Interviewer: The target is UPF0235 protein GX648_06580, from the TACK group.

Target sequence: MKINETKDGTTISIFVKPNSPKFKIEYDHEDIIVHSTEEPVKGKVNKEIIKEVGKLLGSKVEIISGLTSKQKVLLIINADKTDVEHTLKRAV

Starting nanobody, numbered sequentially along the chain: QVQLQESGGGLVQPGGSLRLSCAASGDVSSILNLGWYRQSPGKQRELVATILDSGRANHVYSVKGRFTISRENAKNAWYLQMNSLKPEDTGVYYCHAITESIRESWGQGTQVTVSS

In silico complex, binder last:
Amino acid sequence: MKINETKDGTTISIFVKPNSPKFKIEYDHEDIIVHSTEEPVKGKVNKEIIKEVGKLLGSKVEIISGLTSKQKVLLIINADKTDVEHTLKRAV
Amino acid sequence: QVQLQESGGGLVQPGGSLRLSCAASGDVSSILNLGWYRQSPGKQRELVATILDSGRANHVYSVKGRFTISRENAKNAWYLQMNSLKPEDTGVYYCHAITESIRESWGQGTQVTVSS
């Protein structure tokens, strides 16, 4: 599953596309695609994702897997799975 | 698009209270979350609190227990109740909304000054 409940919040599995003209989120079937405006210099894309996803979901965000990979797992700290799912669908 | 207008700022003594209001107009049903941010002198704009469409609220640690974000659906209005105000809370407070397709709207800000 791309969105999973945990004791520390909600995790989301994403695929990152860098060098986009605008930060955006979309679905490709069940896959969650995050478009970053930053160049694929590792620290810049990660910083944007943490900032923008955290702002969108009203929660702190950590990258718990895939720091150097386009395939990443984010922990949305203390976030409810239903809120995350609802918000992501409306953000597309 | 949504338009946001803040009100309720002012001068207050330490320990006092203020209630900020954010009135939304336009495509209000498109709002995914609403937040209050503040910008203190010499600092960058920082998050204070958010409330999601679901009604779930989050507050940053420095204001937890003193500030409460809430909404009144009948009036398309959101509030930030600020109690036990400290000089460190001084700044310009902005209402912020994220709408569908991750569009952002900001109010123009309201000044809060906490001083003896």

Designer: All structures and changes in binding described here are predicted, not measured.

Interviewer: The first round is Arg56Ile, in the binder's CDR2. The arginine hydrogen-bonds to the backbone of target Asn78. Does the mutation leave binding unaffected?

Designer: No, predicted binding drops. Isoleucine only grazes target Asp83, and binder Leu52 loses its packing on that residue. A short hydrocarbon side chain probably cannot replace a long hydrogen-bond donor beside this polar patch.

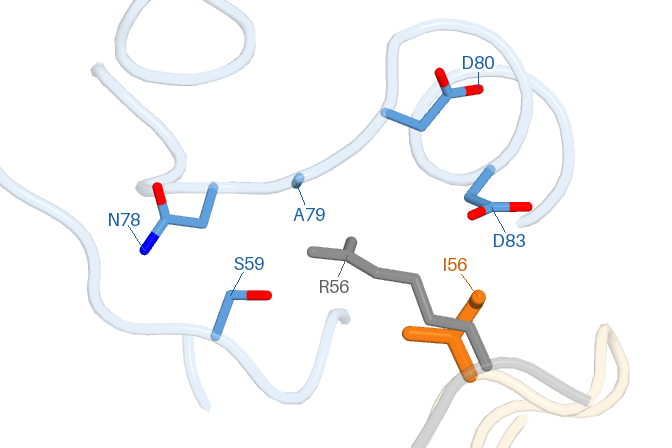
Arg56Ile near target Asn78, Asp80 and Asp83, with the old side chain gray, the new one orange and target residues blue. Each close-up shows one of several predicted models, with close polar atoms joined by dashes; the text goes by what most predictions agree on, which may be fewer bonds.

Interviewer: Also in CDR2, Ser54 hydrogen-bonds to target Asp83. Is Ser54Asn a stronger or a weaker candidate?

Designer: Weaker, by the prediction. Asparagine keeps the bond, and binder Arg56 even gains a salt bridge to target Asp80, so the contacts don't explain the decline.

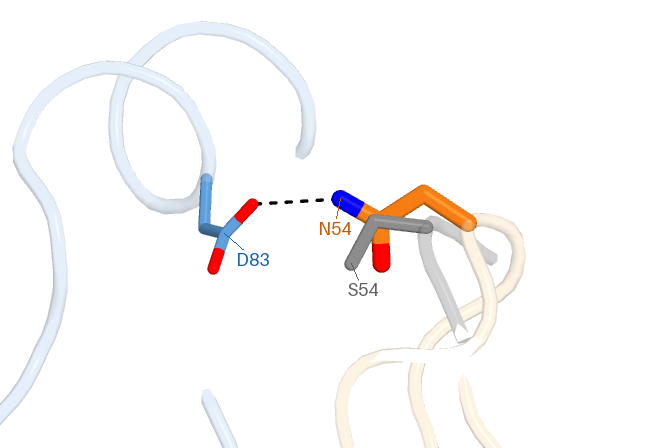
Ser54Asn beside target Asp83.

Interviewer: Glu104, in CDR3, forms a salt bridge with target Lys55 and lies near the like charge of target Glu52. Does Glu104Asp favour or disfavour complex formation?

Designer: It disfavours it in the model. Both the salt bridge and the unwelcome neighbour remain. The shorter side chain may balance them less well, though the contacts show no clear cause.

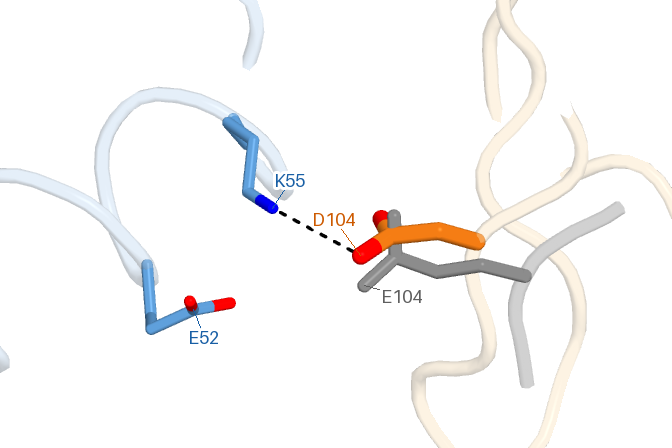
Glu104Asp with target Glu52 and Lys55.

Interviewer: Asn33, in CDR1, hydrogen-bonds to the backbone of target Lys55 and Leu56. Any binding penalty from Asn33Tyr?

Designer: Yes, a large predicted penalty. The model cannot place this variant with confidence, so I can't describe new contacts. Asparagine sits right against the target's backbone, where there is probably no room for an aromatic ring.

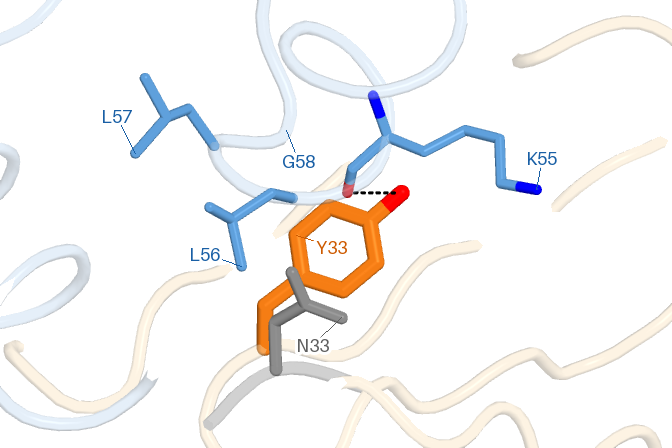
Asn33Tyr near target Lys55, Leu56, Leu57 and Gly58.

Interviewer: Asp53, in CDR2, has a hydrogen bond to target His86 and a salt bridge to target Arg90. If we make Asp53Leu, do we lose affinity?

Designer: Yes, computed affinity falls. Leucine makes neither interaction and only brushes Arg90. The backbone hydrogen bond from binder Ile31 to Arg90 also goes, so the aspartate may help hold that arginine in position.

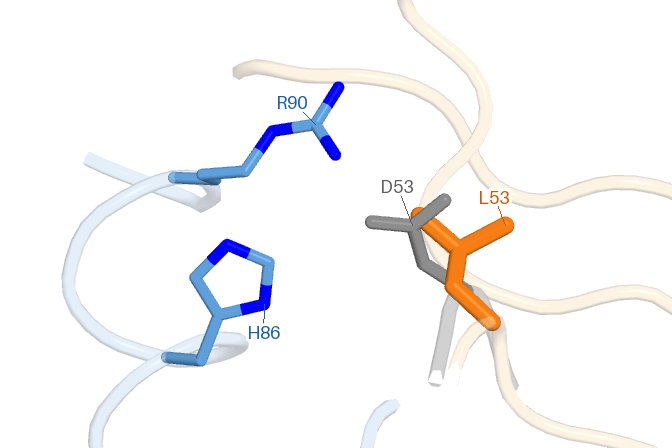
Ile31's neighbouring loop aside, this close-up shows Asp53Leu with target His86 and Arg90.

Interviewer: Ile102, in CDR3, packs against target Phe23, Ile25, Leu56 and Ala91. Is it true that Ile102Leu leaves binding unaffected?

Designer: Yes, predicted binding is essentially unchanged. Leucine keeps those contacts and adds target Lys24. This hydrophobic patch seems to accept either isomer. The baseline keeps isoleucine.

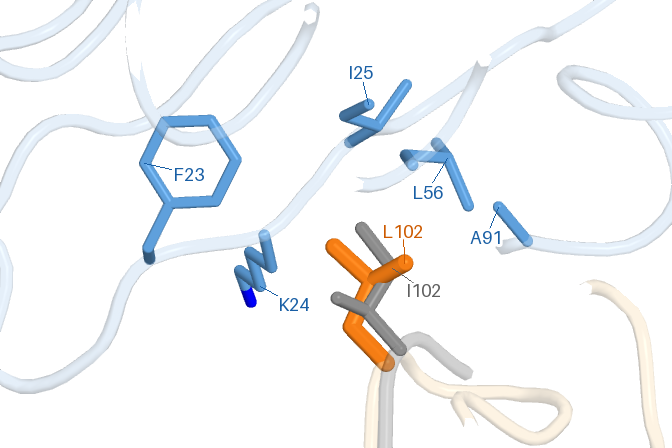
Ile102Leu among target Phe23, Lys24, Ile25, Leu56 and Ala91.

Interviewer: Back to Asp53 and its bonds to target His86 and Arg90. Does Asp53Asn make a stronger or a weaker candidate?

Designer: Weaker, the model suggests. Like leucine, asparagine loses both interactions and hardly meets Arg90, and binder Ile31 again loses its bond. Asparagine has nearly the shape of aspartate, so the negative charge is probably what matters.

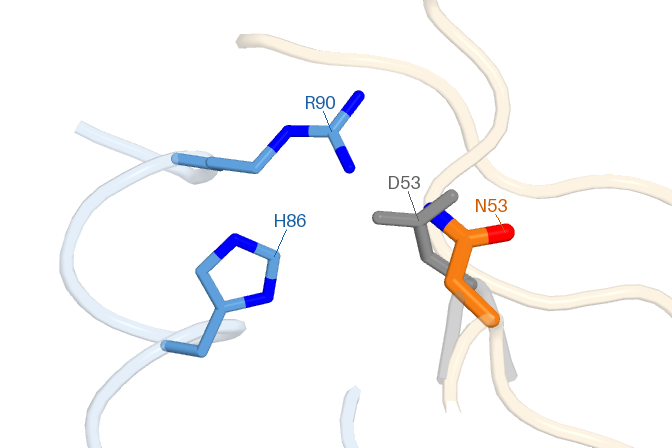
Asp53Asn with target His86 and Arg90.

Interviewer: Thr50, in CDR2, rests against target Gly58. Is complex formation favoured or disfavoured by Thr50Val?

Designer: Neither, as computed. Valine rests on Gly58 too. It has a methyl in place of threonine's hydroxyl, which suggests that shape counts for more than polarity here. Threonine stays.

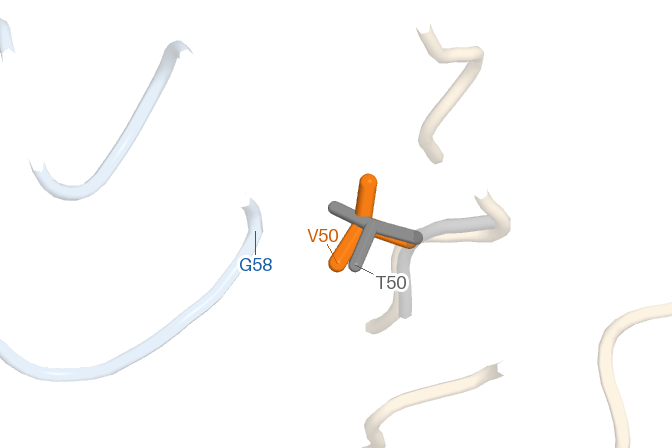
Thr50Val against target Gly58.

Interviewer: Ser29, in CDR1, hydrogen-bonds through its backbone to target Arg90. Is there a penalty for Ser29Arg?

Designer: None is predicted, and no bonus either. The backbone bond persists and the new side chain finds no partner, which probably explains the indifference. The baseline is still the starting design.

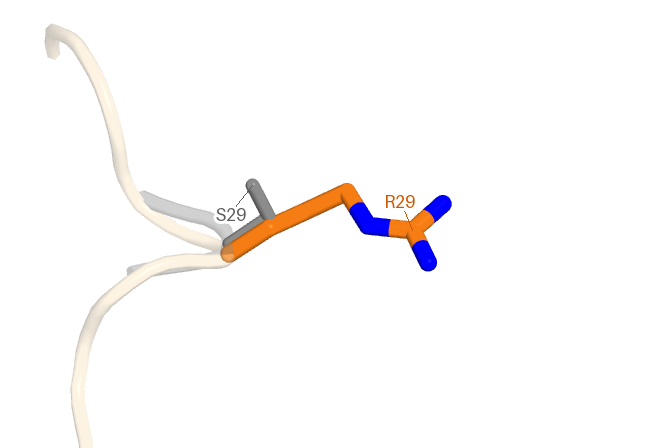
Ser29Arg, with no target residue close enough to be drawn.

Interviewer: Take Ser54 again, with its hydrogen bond to target Asp83. Do we lose affinity with Ser54Phe?

Designer: Yes, modelled affinity falls. The ring packs on target Asp83 and His86, but the hydrogen bond is gone, and binder Ile102 loses contact with target Leu56. Covering a carboxylate without giving it a polar partner is probably a poor trade.

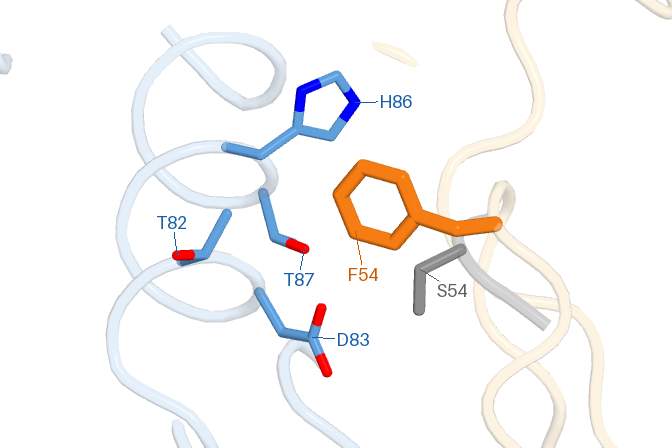
Ser54Phe near target Thr82, Asp83, His86 and Thr87.

Interviewer: Asn33 bonds to the backbone of target Lys55 and Leu56. Would Asn33Ala leave binding as it is?

Designer: No, binding is expected to drop, though less than with tyrosine. Alanine makes only glancing contact with those residues and cannot hydrogen-bond through its side chain. Being small is apparently not enough.

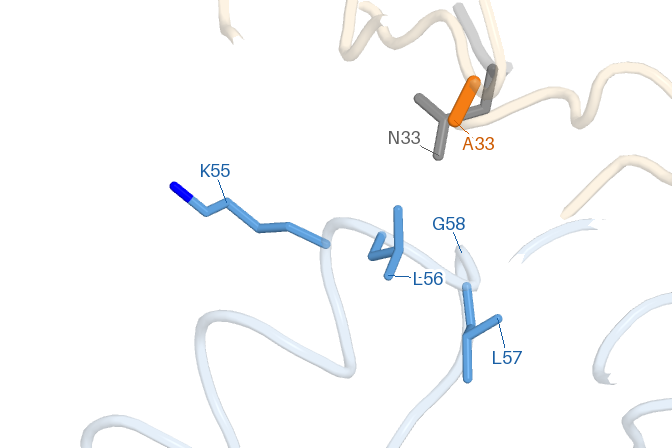
Asn33Ala near target Lys55, Leu56, Leu57 and Gly58.

Interviewer: With those same backbone bonds at stake, is Asn33Thr a stronger or a weaker candidate?

Designer: Stronger, according to the prediction, and it becomes the baseline. Threonine keeps the bond to target Leu56's backbone and also packs on that residue. The gain comes despite losing the bond to Lys55 and binder Ile31's bond to target Arg90. Binder Ile102 also trades contact with Leu56 for target Lys24. Threonine probably suits the site by combining a donor and a methyl in a compact side chain, which neither alanine nor tyrosine does.

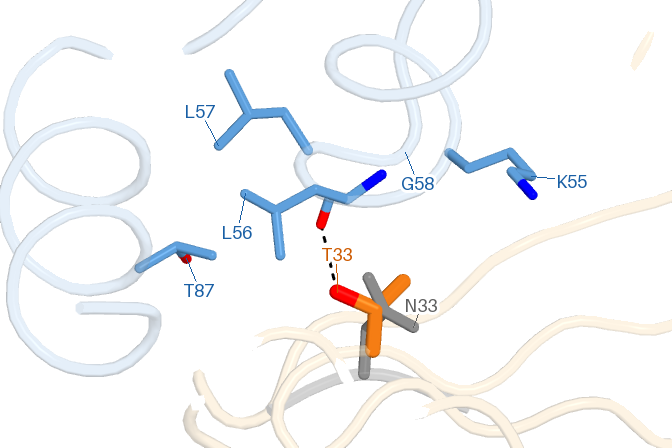
Asn33Thr with target Lys55, Leu56, Leu57, Gly58 and Thr87.

Interviewer: In this baseline, Ile102 packs on target Phe23, Lys24, Ile25 and Ala91. Does Ile102Leu favour or disfavour the complex here?

Designer: Neither, the model again says. Leucine exchanges Ala91 for target Leu56, which binder Leu32 now touches too. The hydrophobic contacts seem to be rearranged with no net benefit, so isoleucine stays.

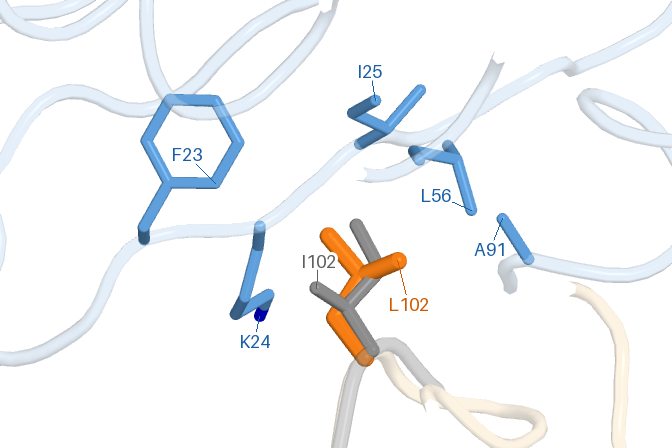
Ile102Leu among target Phe23, Lys24, Ile25, Leu56 and Ala91.

Interviewer: Any binding penalty from Ile102Tyr, in that same patch?

Designer: Yes, the computed penalty is large. Tyrosine packs on target Phe23, Glu52 and Leu56, hydrogen-bonds to Glu52's side chain and backbone, and makes a backbone bond with Ala91. However, it gives up Lys24 and Ile25. The larger, polar ring probably cannot settle where isoleucine and leucine fit, and the new bonds don't compensate.

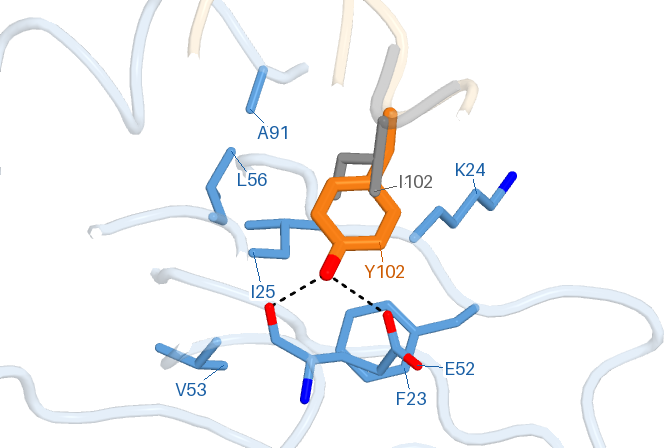
Ile102Tyr with target Phe23, Lys24, Ile25, Glu52, Leu56 and Ala91.

Interviewer: In the current baseline, binder Arg56 packs against target Asp83. If we make Arg56Lys, do we lose affinity?

Designer: No, we gain predicted affinity, and the mutation joins Asn33Thr in the baseline. Lysine hydrogen-bonds to the backbone of target Asn78 and forms a salt bridge with target Asp80, while binder Leu32 picks up target Thr87. Its compact charged tip may fit this loop better than arginine's broad one, and it offers the polar bonds that isoleucine could not.

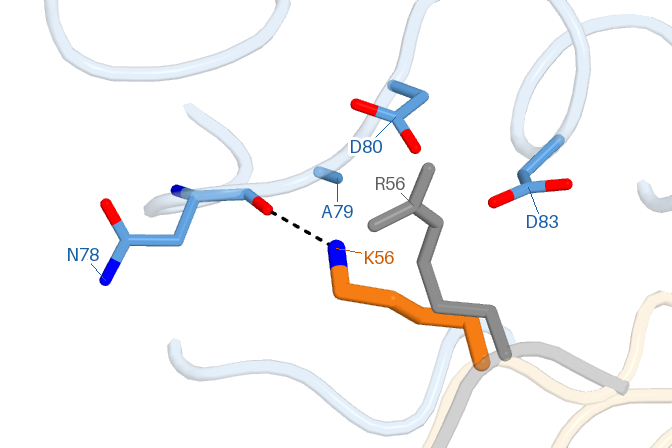
Arg56Lys with target Asn78, Ala79, Asp80 and Asp83.

Interviewer: Ser54 still hydrogen-bonds to target Asp83. Is it true that Ser54Arg leaves binding unaffected?

Designer: No, predicted binding rises, and the mutation is kept. Arginine forms a salt bridge with Asp83 and packs on target His86. Asparagine offered only a neutral bond and phenylalanine only packing, so the positive charge is the likely advantage, although those two were tried on the starting design.

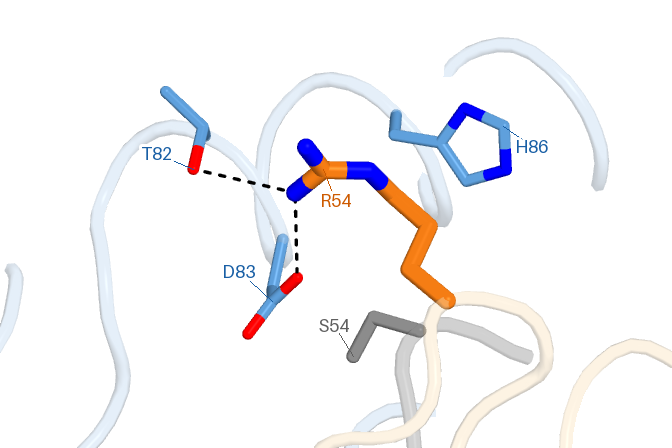
Ser54Arg with target Thr82, Asp83 and His86.

Interviewer: Which design comes out best overall?

Designer: Asn33Thr + Arg56Lys + Ser54Arg. It is predicted to bind far better than the start, and its interface is modelled with confidence.

Final sequence: QVQLQESGGGLVQPGGSLRLSCAASGDVSSILTLGWYRQSPGKQRELVATILDRGKANHVYSVKGRFTISRENAKNAWYLQMNSLKPEDTGVYYCHAITESIRESWGQGTQVTVSS

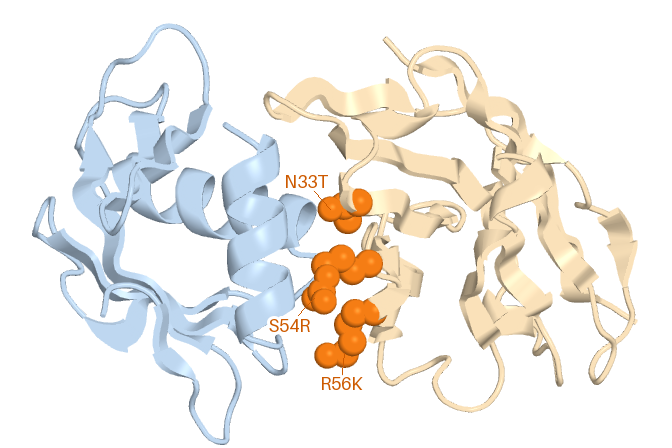
The whole final complex, with the target pale blue, the binder pale orange and the side chains that differ from the start as orange spheres.

Interviewer: What does this target want from a binder?

Designer: The predictions favour matched charges along CDR2: aspartate at 53 for target His86 and Arg90, arginine at 54 for Asp83, and lysine at 56 for Asp80 and the Asn78 backbone. They favour compact threonine at 33, against target Leu56, and isoleucine or leucine at 102, in the patch around target Phe23 and Ile25. At 104, glutamate is preferred to aspartate opposite target Lys55.

Binder Leu32, Leu52, Asn58, Ile98 and Glu100 also contribute contacts but were never varied. Position 29 tolerates arginine and position 50 valine, with no predicted gain.

The predictions argue against tyrosine at 33 or 102 above all, and also against alanine at 33, removing the charge at 53, asparagine or phenylalanine at 54, and isoleucine at 56. Added contacts alone are a poor guide, since their value appears to depend on how well the side chain fits.